Student: The target is a PLAT domain-containing protein, with this sequence: MALHELTLDKLQHFTLLATTTITATGDQAAVDLAGYEGDVQIILSGTAAGAGADLTFRIEESDASGGTYTAATGGGFTVLGNAAYKEVITLNSNDLKRYIRLSCTAETGTASSSVTCFGFGLKKYG

The starting design is a 66-residue minibinder: SEREEILKALMKSPGFKEIVKQIKAADNALTPADIFAAIKQVLSQLGVDDLDEEMFKEIVKELMSQ

Backbone model:
Amino acid sequence: MALHELTLDKLQHFTLLATTTITATGDQAAVDLAGYEGDVQIILSGTAAGAGADLTFRIEESDASGGTYTAATGGGFTVLGNAAYKEVITLNSNDLKRYIRLSCTAETGTASSSVTCFGFGLKKYG
Amino acid sequence: SEREEILKALMKSPGFKEIVKQIKAADNALTPADIFAAIKQVLSQLGVDDLDEEMFKEIVKELMSQ
């Protein structure tokens, strides 16, 4: 069996936020998870937000790409403060609504961070 | 060996190449070690359990040098 050719073709990447400087609250473009199965891994990385500064991010979910988003259970990141930051969270695609996005829900202290957020998981077919 | 075949598969995987591009594009804090546990967990869902961290670090380093 060509294990690596068949098996690893199911590995799929998605981007929630391409590297960008974040200084304020706001919501990012939605990602469609309909083609995924099992756990997805989501990585948030950022440079230090600054002395006395914080940013708070979470994964939000919705049944419609342009619909109302609410916090995904287990999708909250710890506070991004005055240190280089990374966190990996695991969400199960079967427990999520179809669309997810990254949202910055709080900013304090004139925060500025170069933030990257992406994920990966397995596509349903492969 | 099976370990060598897994490494070759990762080097060829479009999804993995995109993951490495994201690691390279992040301005900070991400290391191969930070991603290893997450990748291993996803691959274990496919029955691929032979990935070791040192091999993983080497392929990420190789891809990042491109």

Where do they meet?

Tutor: Mostly on a face of target strands bearing Leu11, His13, Ile43, Lys86, Phe118 and Phe120. The binder's second and third helices and their connecting loop cover that face, while its first helix lies near target Leu8. Every structure and verdict here is a computed prediction, untested by experiment.

Student: What does Leu10→Phe/Gln45→Arg do to the binder?

Tutor: It is expected to hurt. Phe10 leaves target Leu8 for Leu11, Gln12, His13 and Phe120, and Arg45 trades target Leu122 for a salt bridge with Asp39. The binder shifts, perhaps to accommodate the ring, and its Ile19 loses target Leu11. The starting design remains the parent.

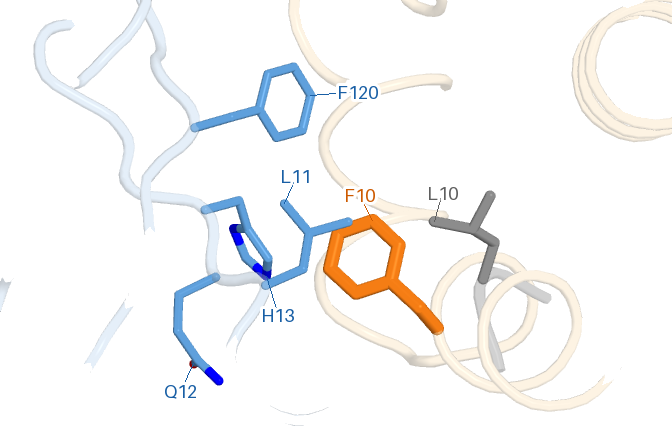
Leu10→Phe near target Leu11, Gln12, His13 and Phe120, with the old binder overlaid on the new pose, the old side chain gray, the new one orange and target residues blue. Here and below, any dashes link polar atoms that lie close in one sampled model; the text goes by what most predictions agree on, which may be fewer bonds.

Student: And Phe16→Leu/Leu30→Phe?

Tutor: This mutant is a much poorer predicted binder. Leu16 only grazes target Leu11, where the ring used to rest. Phe30 keeps target Ser45 and Phe118 and adds Thr116, but gives up Ile43 and Lys86. Either substitution could be loosening the hydrophobic fit.

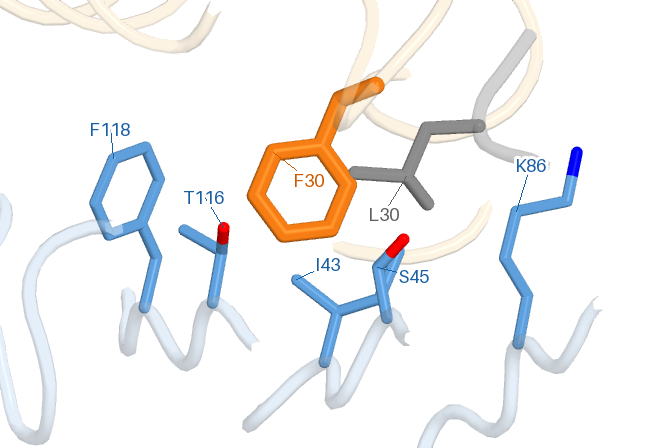
Leu30→Phe among target Ile43, Ser45, Lys86, Thr116 and Phe118.

Student: What about Glu2→Phe/Leu10→Lys?

Tutor: Expect it to hurt badly. Binder position 2 goes from marginal contact to nothing lasting. Lys10 merely brushes target Leu8, against which leucine sat snugly, and a charged side chain is plausibly a poor partner for that nonpolar spot.

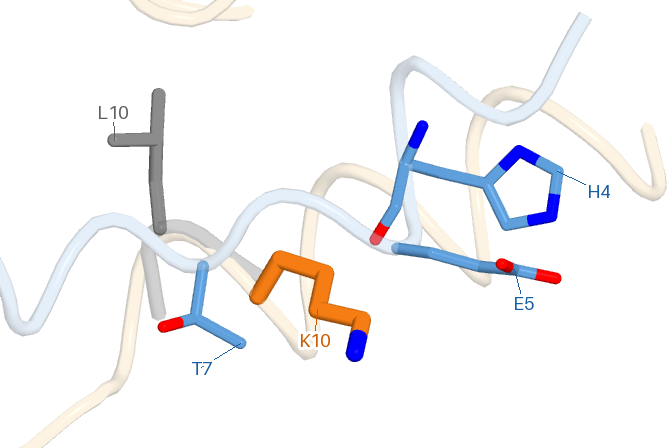
Leu10→Lys near target His4, Glu5 and Thr7, with the old binder overlaid on the new pose.

Student: How does Glu18→Ser/Ala38→Tyr fare?

Tutor: Predicted binding is far poorer. Ser18 still meets target His13. Tyr38 keeps target Phe120 and exchanges Gln41 for Ile43 and Val88, while binder Asp27 and Asn28 lose hydrogen bonds to target Ser114 and Ser45. The bulky ring may be levering the loop away.

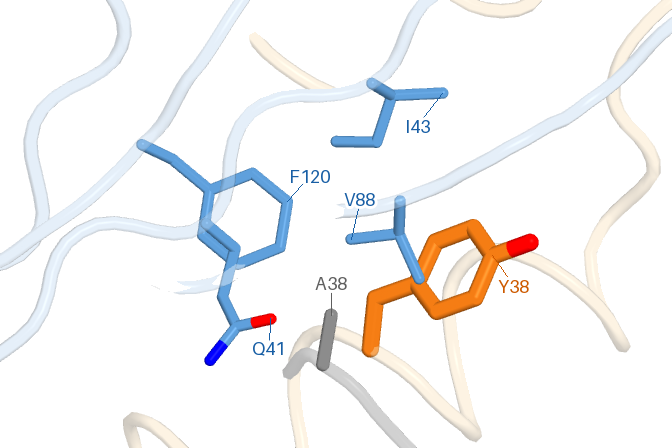
Ala38→Tyr beside target Gln41, Ile43, Val88 and Phe120.

Student: Take Gln41→Tyr/Leu46→Asn.

Tutor: That is expected to hurt considerably. Tyr41 preserves the hydrogen bond to target Asp39 and reaches Thr90, but drops the bond to target Gln41. Asn46 stays by target Thr7 and Leu122, now hydrogen bonding to Thr7, though an amide probably suits Leu122 less well. Binder Asp27 also lets go of target Ser114.

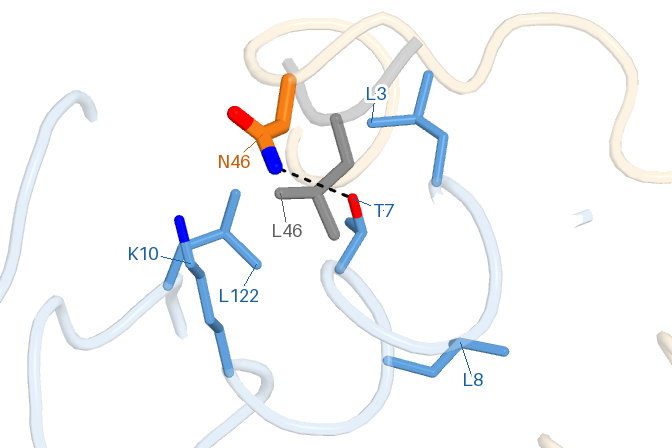
Leu46→Asn near target Thr7, Leu8 and Leu122.

Student: What happens with Glu5→Arg/Ala29→Ile?

Tutor: It is a better predicted binder and becomes the parent. Arg5 has no lasting hold on the target, and glutamate had little. Ala29 only skimmed target Lys86, whereas Ile29 lies across Ser45, Gly46, Thr47 and Lys86, with a backbone hydrogen bond to the last. Filling that space likely outweighs the loop contacts lost nearby, although the substitutions are never separated.

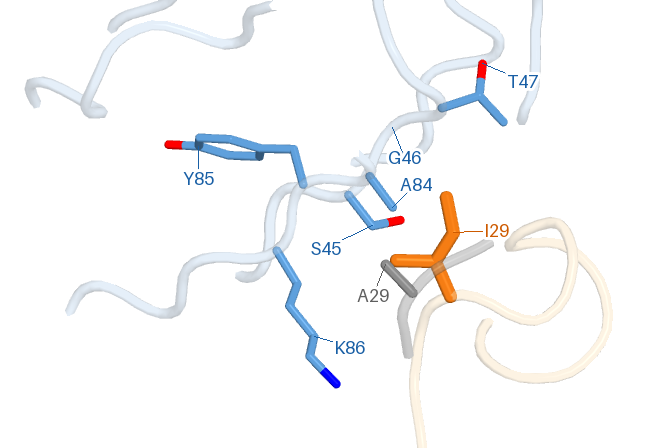
Ala29→Ile beside target Ser45, Gly46, Thr47 and Lys86.

Student: On that parent, what does Ser13→Val/Glu18→Gln do?

Tutor: The prediction is that it hurts. Val13 settles against target Leu11, which serine hardly reached, but Gln18 slips off target His13. Binder Ile19 also moves from target Leu11 and Phe120 to Phe118, so the new contact may come at the price of disturbing the second helix.

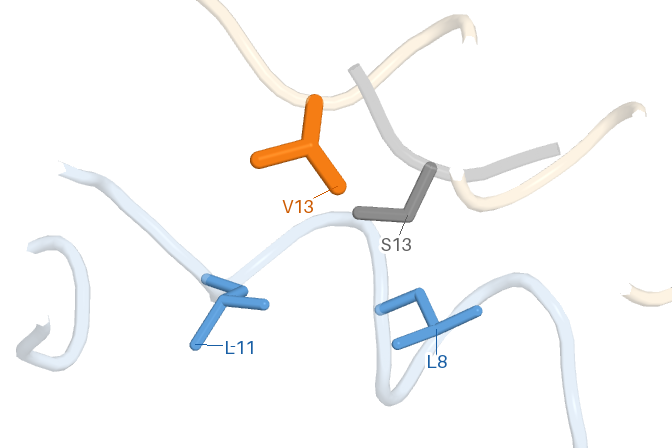
Ser13→Val near target Leu8 and Leu11.

Student: And Ala26→Asp/Asp34→Glu?

Tutor: That gives a much poorer predicted binder. Asp26, like alanine, scarcely meets the target. Glu34 retains the salt bridge to target Lys86 but not the close packing, and hydrogen bonds to target Thr15, Thr19 and Ser114 disappear. Keeping the charge does not suffice in this pair.

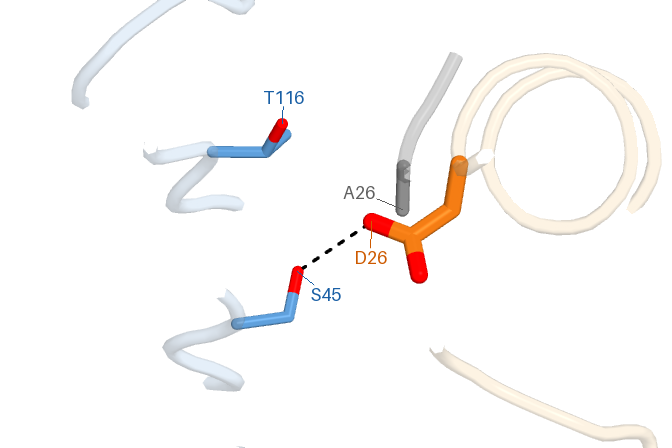
Ala26→Asp near target Ser45 and Thr116.

Student: What of Phe16→Trp/Ile29→Leu?

Tutor: It should hurt substantially. Trp16 reaches target Phe120, where phenylalanine in this parent just brushed Leu11. Leu29 keeps the backbone bond to target Lys86 and adds Ala84, but no longer nestles against Ser45 or Lys86. Isoleucine's branching may fit better, or the larger ring may be disruptive.

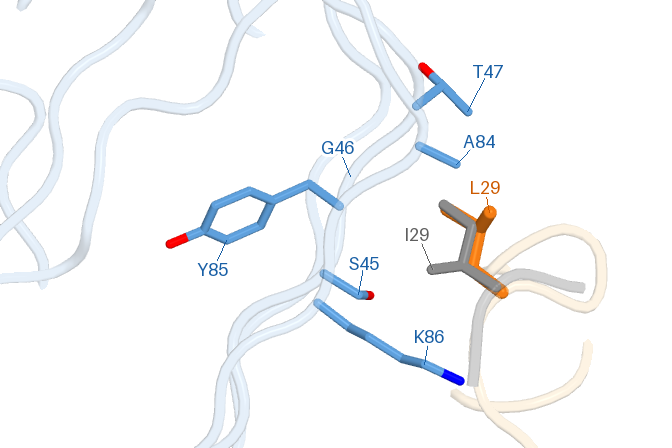
Ile29→Leu among target Ser45, Gly46, Thr47, Ala84 and Lys86.

Student: How about Phe16→Val/Leu30→Tyr?

Tutor: Binding is predicted to be far poorer. Val16 falls out of reach of the target. Tyr30 hydrogen bonds to the backbone of target Ile43 and Thr116 yet loses Lys86, as Phe30 did, and the binder's bonds to target Thr19 and Ser114 vanish. A ring here may distort the loop.

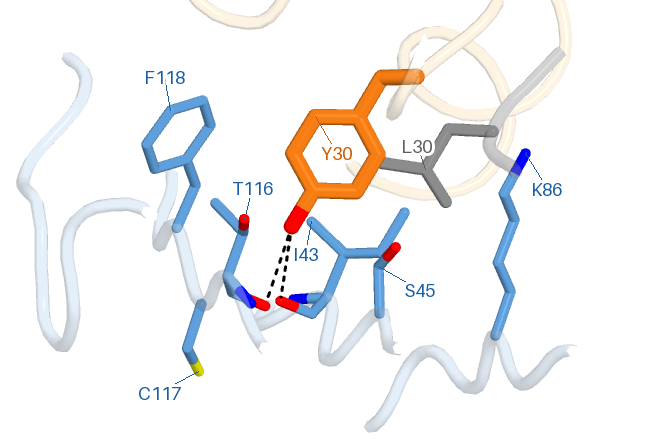
Leu30→Tyr among target Ile43, Ser45, Lys86, Thr116 and Phe118.

Student: What does Ala26→Lys/Ile39→Met give?

Tutor: A markedly poorer predicted binder. Lys26 finds only a glancing contact with target Thr19. Met39 keeps target Phe120 and extends to Leu11, while binder Ile19 loses Leu11, so the longer side chain may simply displace its neighbor. Binder Ala25 also loses its backbone bond to target Thr19.

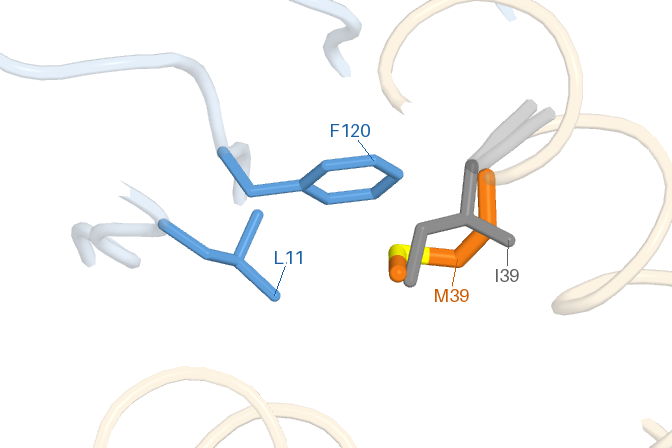
Ile39→Met beside target Leu11 and Phe120.

Student: And Glu18→Gln/Ala38→Pro?

Tutor: This pair is expected to help, and the mutant is the new parent. Gln18 stays against target His13. Pro38 loses alanine's backbone bond to target Gln41 but still rests on Gln41 and Phe120, and adds Val88. Its compact ring may fill the gap without tyrosine's bulk. Gln18 also appeared in a poorer mutant, which hints at proline without isolating it.

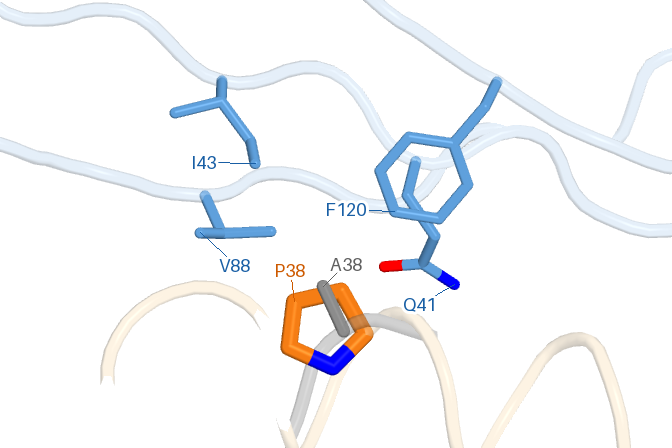
Ala38→Pro among target Gln41, Ile43, Val88 and Phe120.

Student: From there, what about Ala9→His/Asp34→Glu?

Tutor: It is expected to hurt a great deal. His9 hydrogen bonds to target Glu5 but abandons Leu6 and Leu8, and binder Leu10 loses Leu8 too. Glu34 keeps both packing and salt bridge with target Lys86, so the visible cost is the first helix's nonpolar contact.

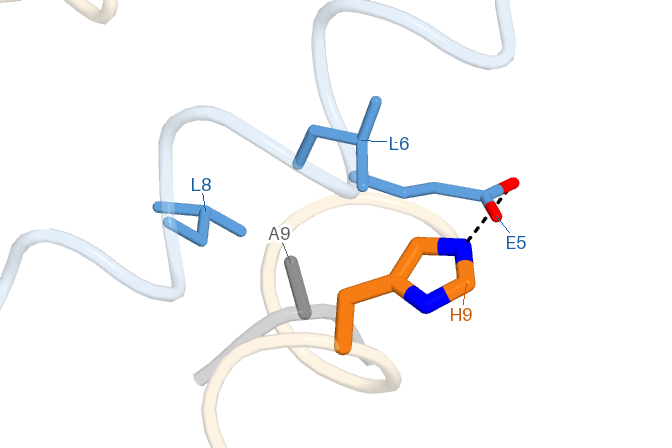
Ala9→His near target Glu5, Leu6 and Leu8.

Student: What follows from Asp27→Val/Asp34→Gln?

Tutor: The mutant is a far poorer predicted binder. Val27 touches target Thr47 but cannot replace aspartate's hydrogen bond to Ser114. Neutral Gln34 stays against target Lys86 without the salt bridge. Losing these polar anchors probably explains it, in unknown shares.

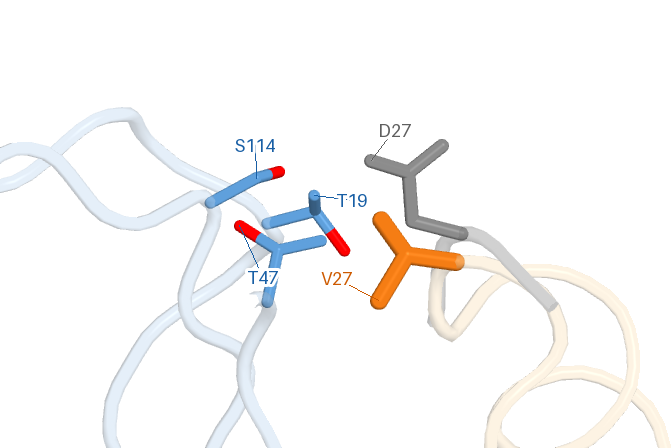
Asp27→Val near target Thr19, Thr47 and Ser114.

Student: And Leu10→Arg/Ala25→Gln?

Tutor: They are predicted to hurt severely. Arg10 still lies against target Leu8, but binder Ala9 and Leu43 lose it. Gln25 lacks alanine's backbone hydrogen bond to target Thr19, perhaps because a larger residue cannot approach as closely.

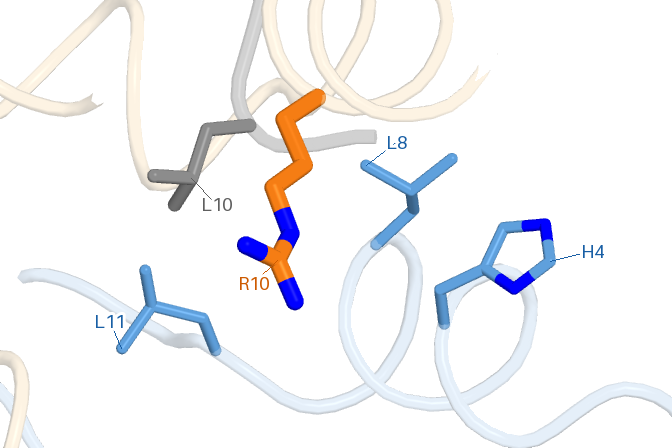
Leu10→Arg near target His4, Leu8 and Leu11.

Student: How does Leu30→Met/Asp34→Lys do?

Tutor: It makes a much poorer predicted binder. Met30 holds target Ile43 and Lys86 but releases Ser45 and Phe118. Lys34 replaces the salt bridge with a like charge beside target Lys86, presumably a repulsion. The binder's bonds to target Thr19 and Ser114 go as well.

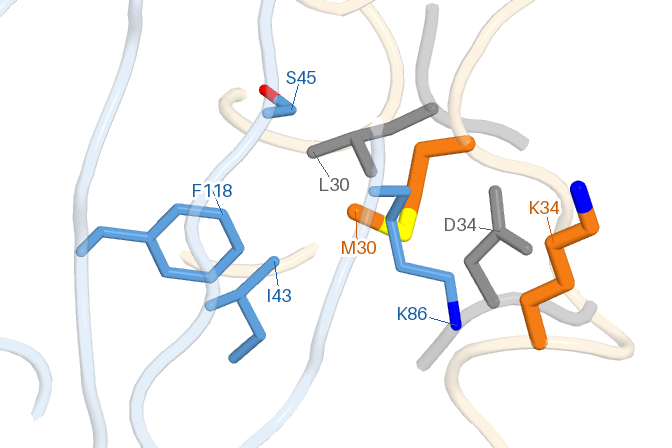
Leu30→Met/Asp34→Lys near target Ile43, Ser45, Lys86 and Phe118.

Student: What about Ile6→Val/Leu10→Arg?

Tutor: That is expected to hurt. Val6 meets target His4 instead of Leu6, Arg10 only grazes target Leu8, and binder Ala9 loses both leucines. The first helix seems to need its hydrophobic grip.

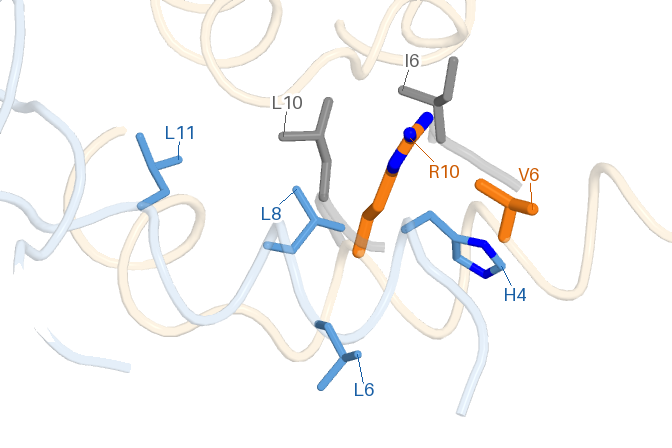
Ile6→Val/Leu10→Arg near target His4, Leu6, Leu8 and Leu11.

Student: And Leu10→Met/Leu46→Trp?

Tutor: Here predicted binding is much poorer. Met10 keeps target Leu8, and Trp46 adds target Thr7 and Glu37 to Leu122. Binder Ala9 loses target Leu6 and binder Phe16 loses Leu11, but the contacts do not clearly explain so large a drop.

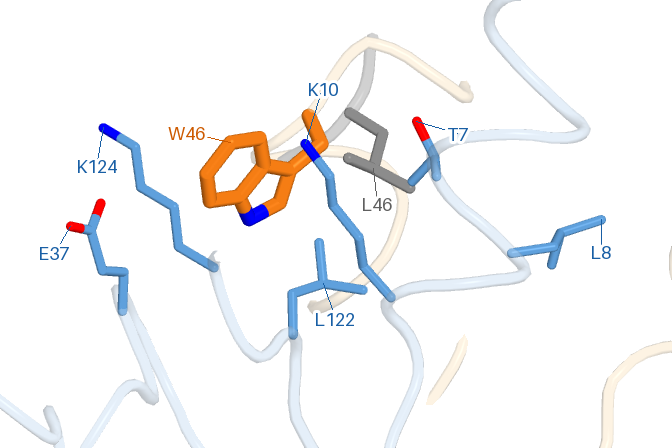
Leu46→Trp near target Thr7, Glu37 and Leu122.

Student: Which design is best overall?

Tutor: The one carrying Glu5→Arg/Glu18→Gln/Ala29→Ile/Ala38→Pro, a far better predicted binder than the start, with a confidently modelled interface: SERERILKALMKSPGFKQIVKQIKAADNILTPADIFAPIKQVLSQLGVDDLDEEMFKEIVKELMSQ

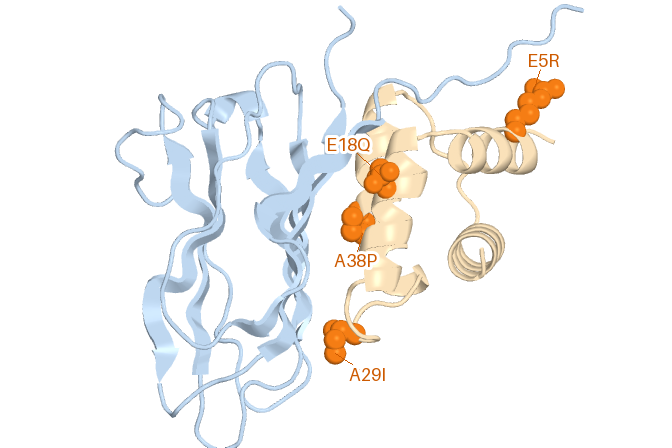
The final complex, with the target pale blue, the binder pale orange and side chains that differ from the start as orange spheres.

Student: So what does this target want from a binder?

Tutor: The predictions favor closely fitting nonpolar side chains, though paired substitutions leave individual credit uncertain. That means binder Ile29 over target Ser45 to Thr47, Leu30 between target Ile43 and Phe118, and compact Pro38 by target Val88 and Phe120. Binder Phe16, Ile19, Ile39 and Val42 cover target Leu11 and Phe120, while Ile6, Ala9, Leu10 and Leu46 meet target Leu6, Leu8 and Leu122.

They also favor polar anchors: binder Asp34 with target Lys86, Asp27 with Ser114, Gln22 with His13 and Thr15, Gln41 with Asp39 and Gln41, and the Ala25 backbone with Thr19. They disfavor aromatic rings at binder positions 10, 30, 38 and 46, charge at 10, larger residues at 9, 25 and 26, and replacing Asp34. An added contact is no promise of better predicted binding, especially when it displaces existing ones.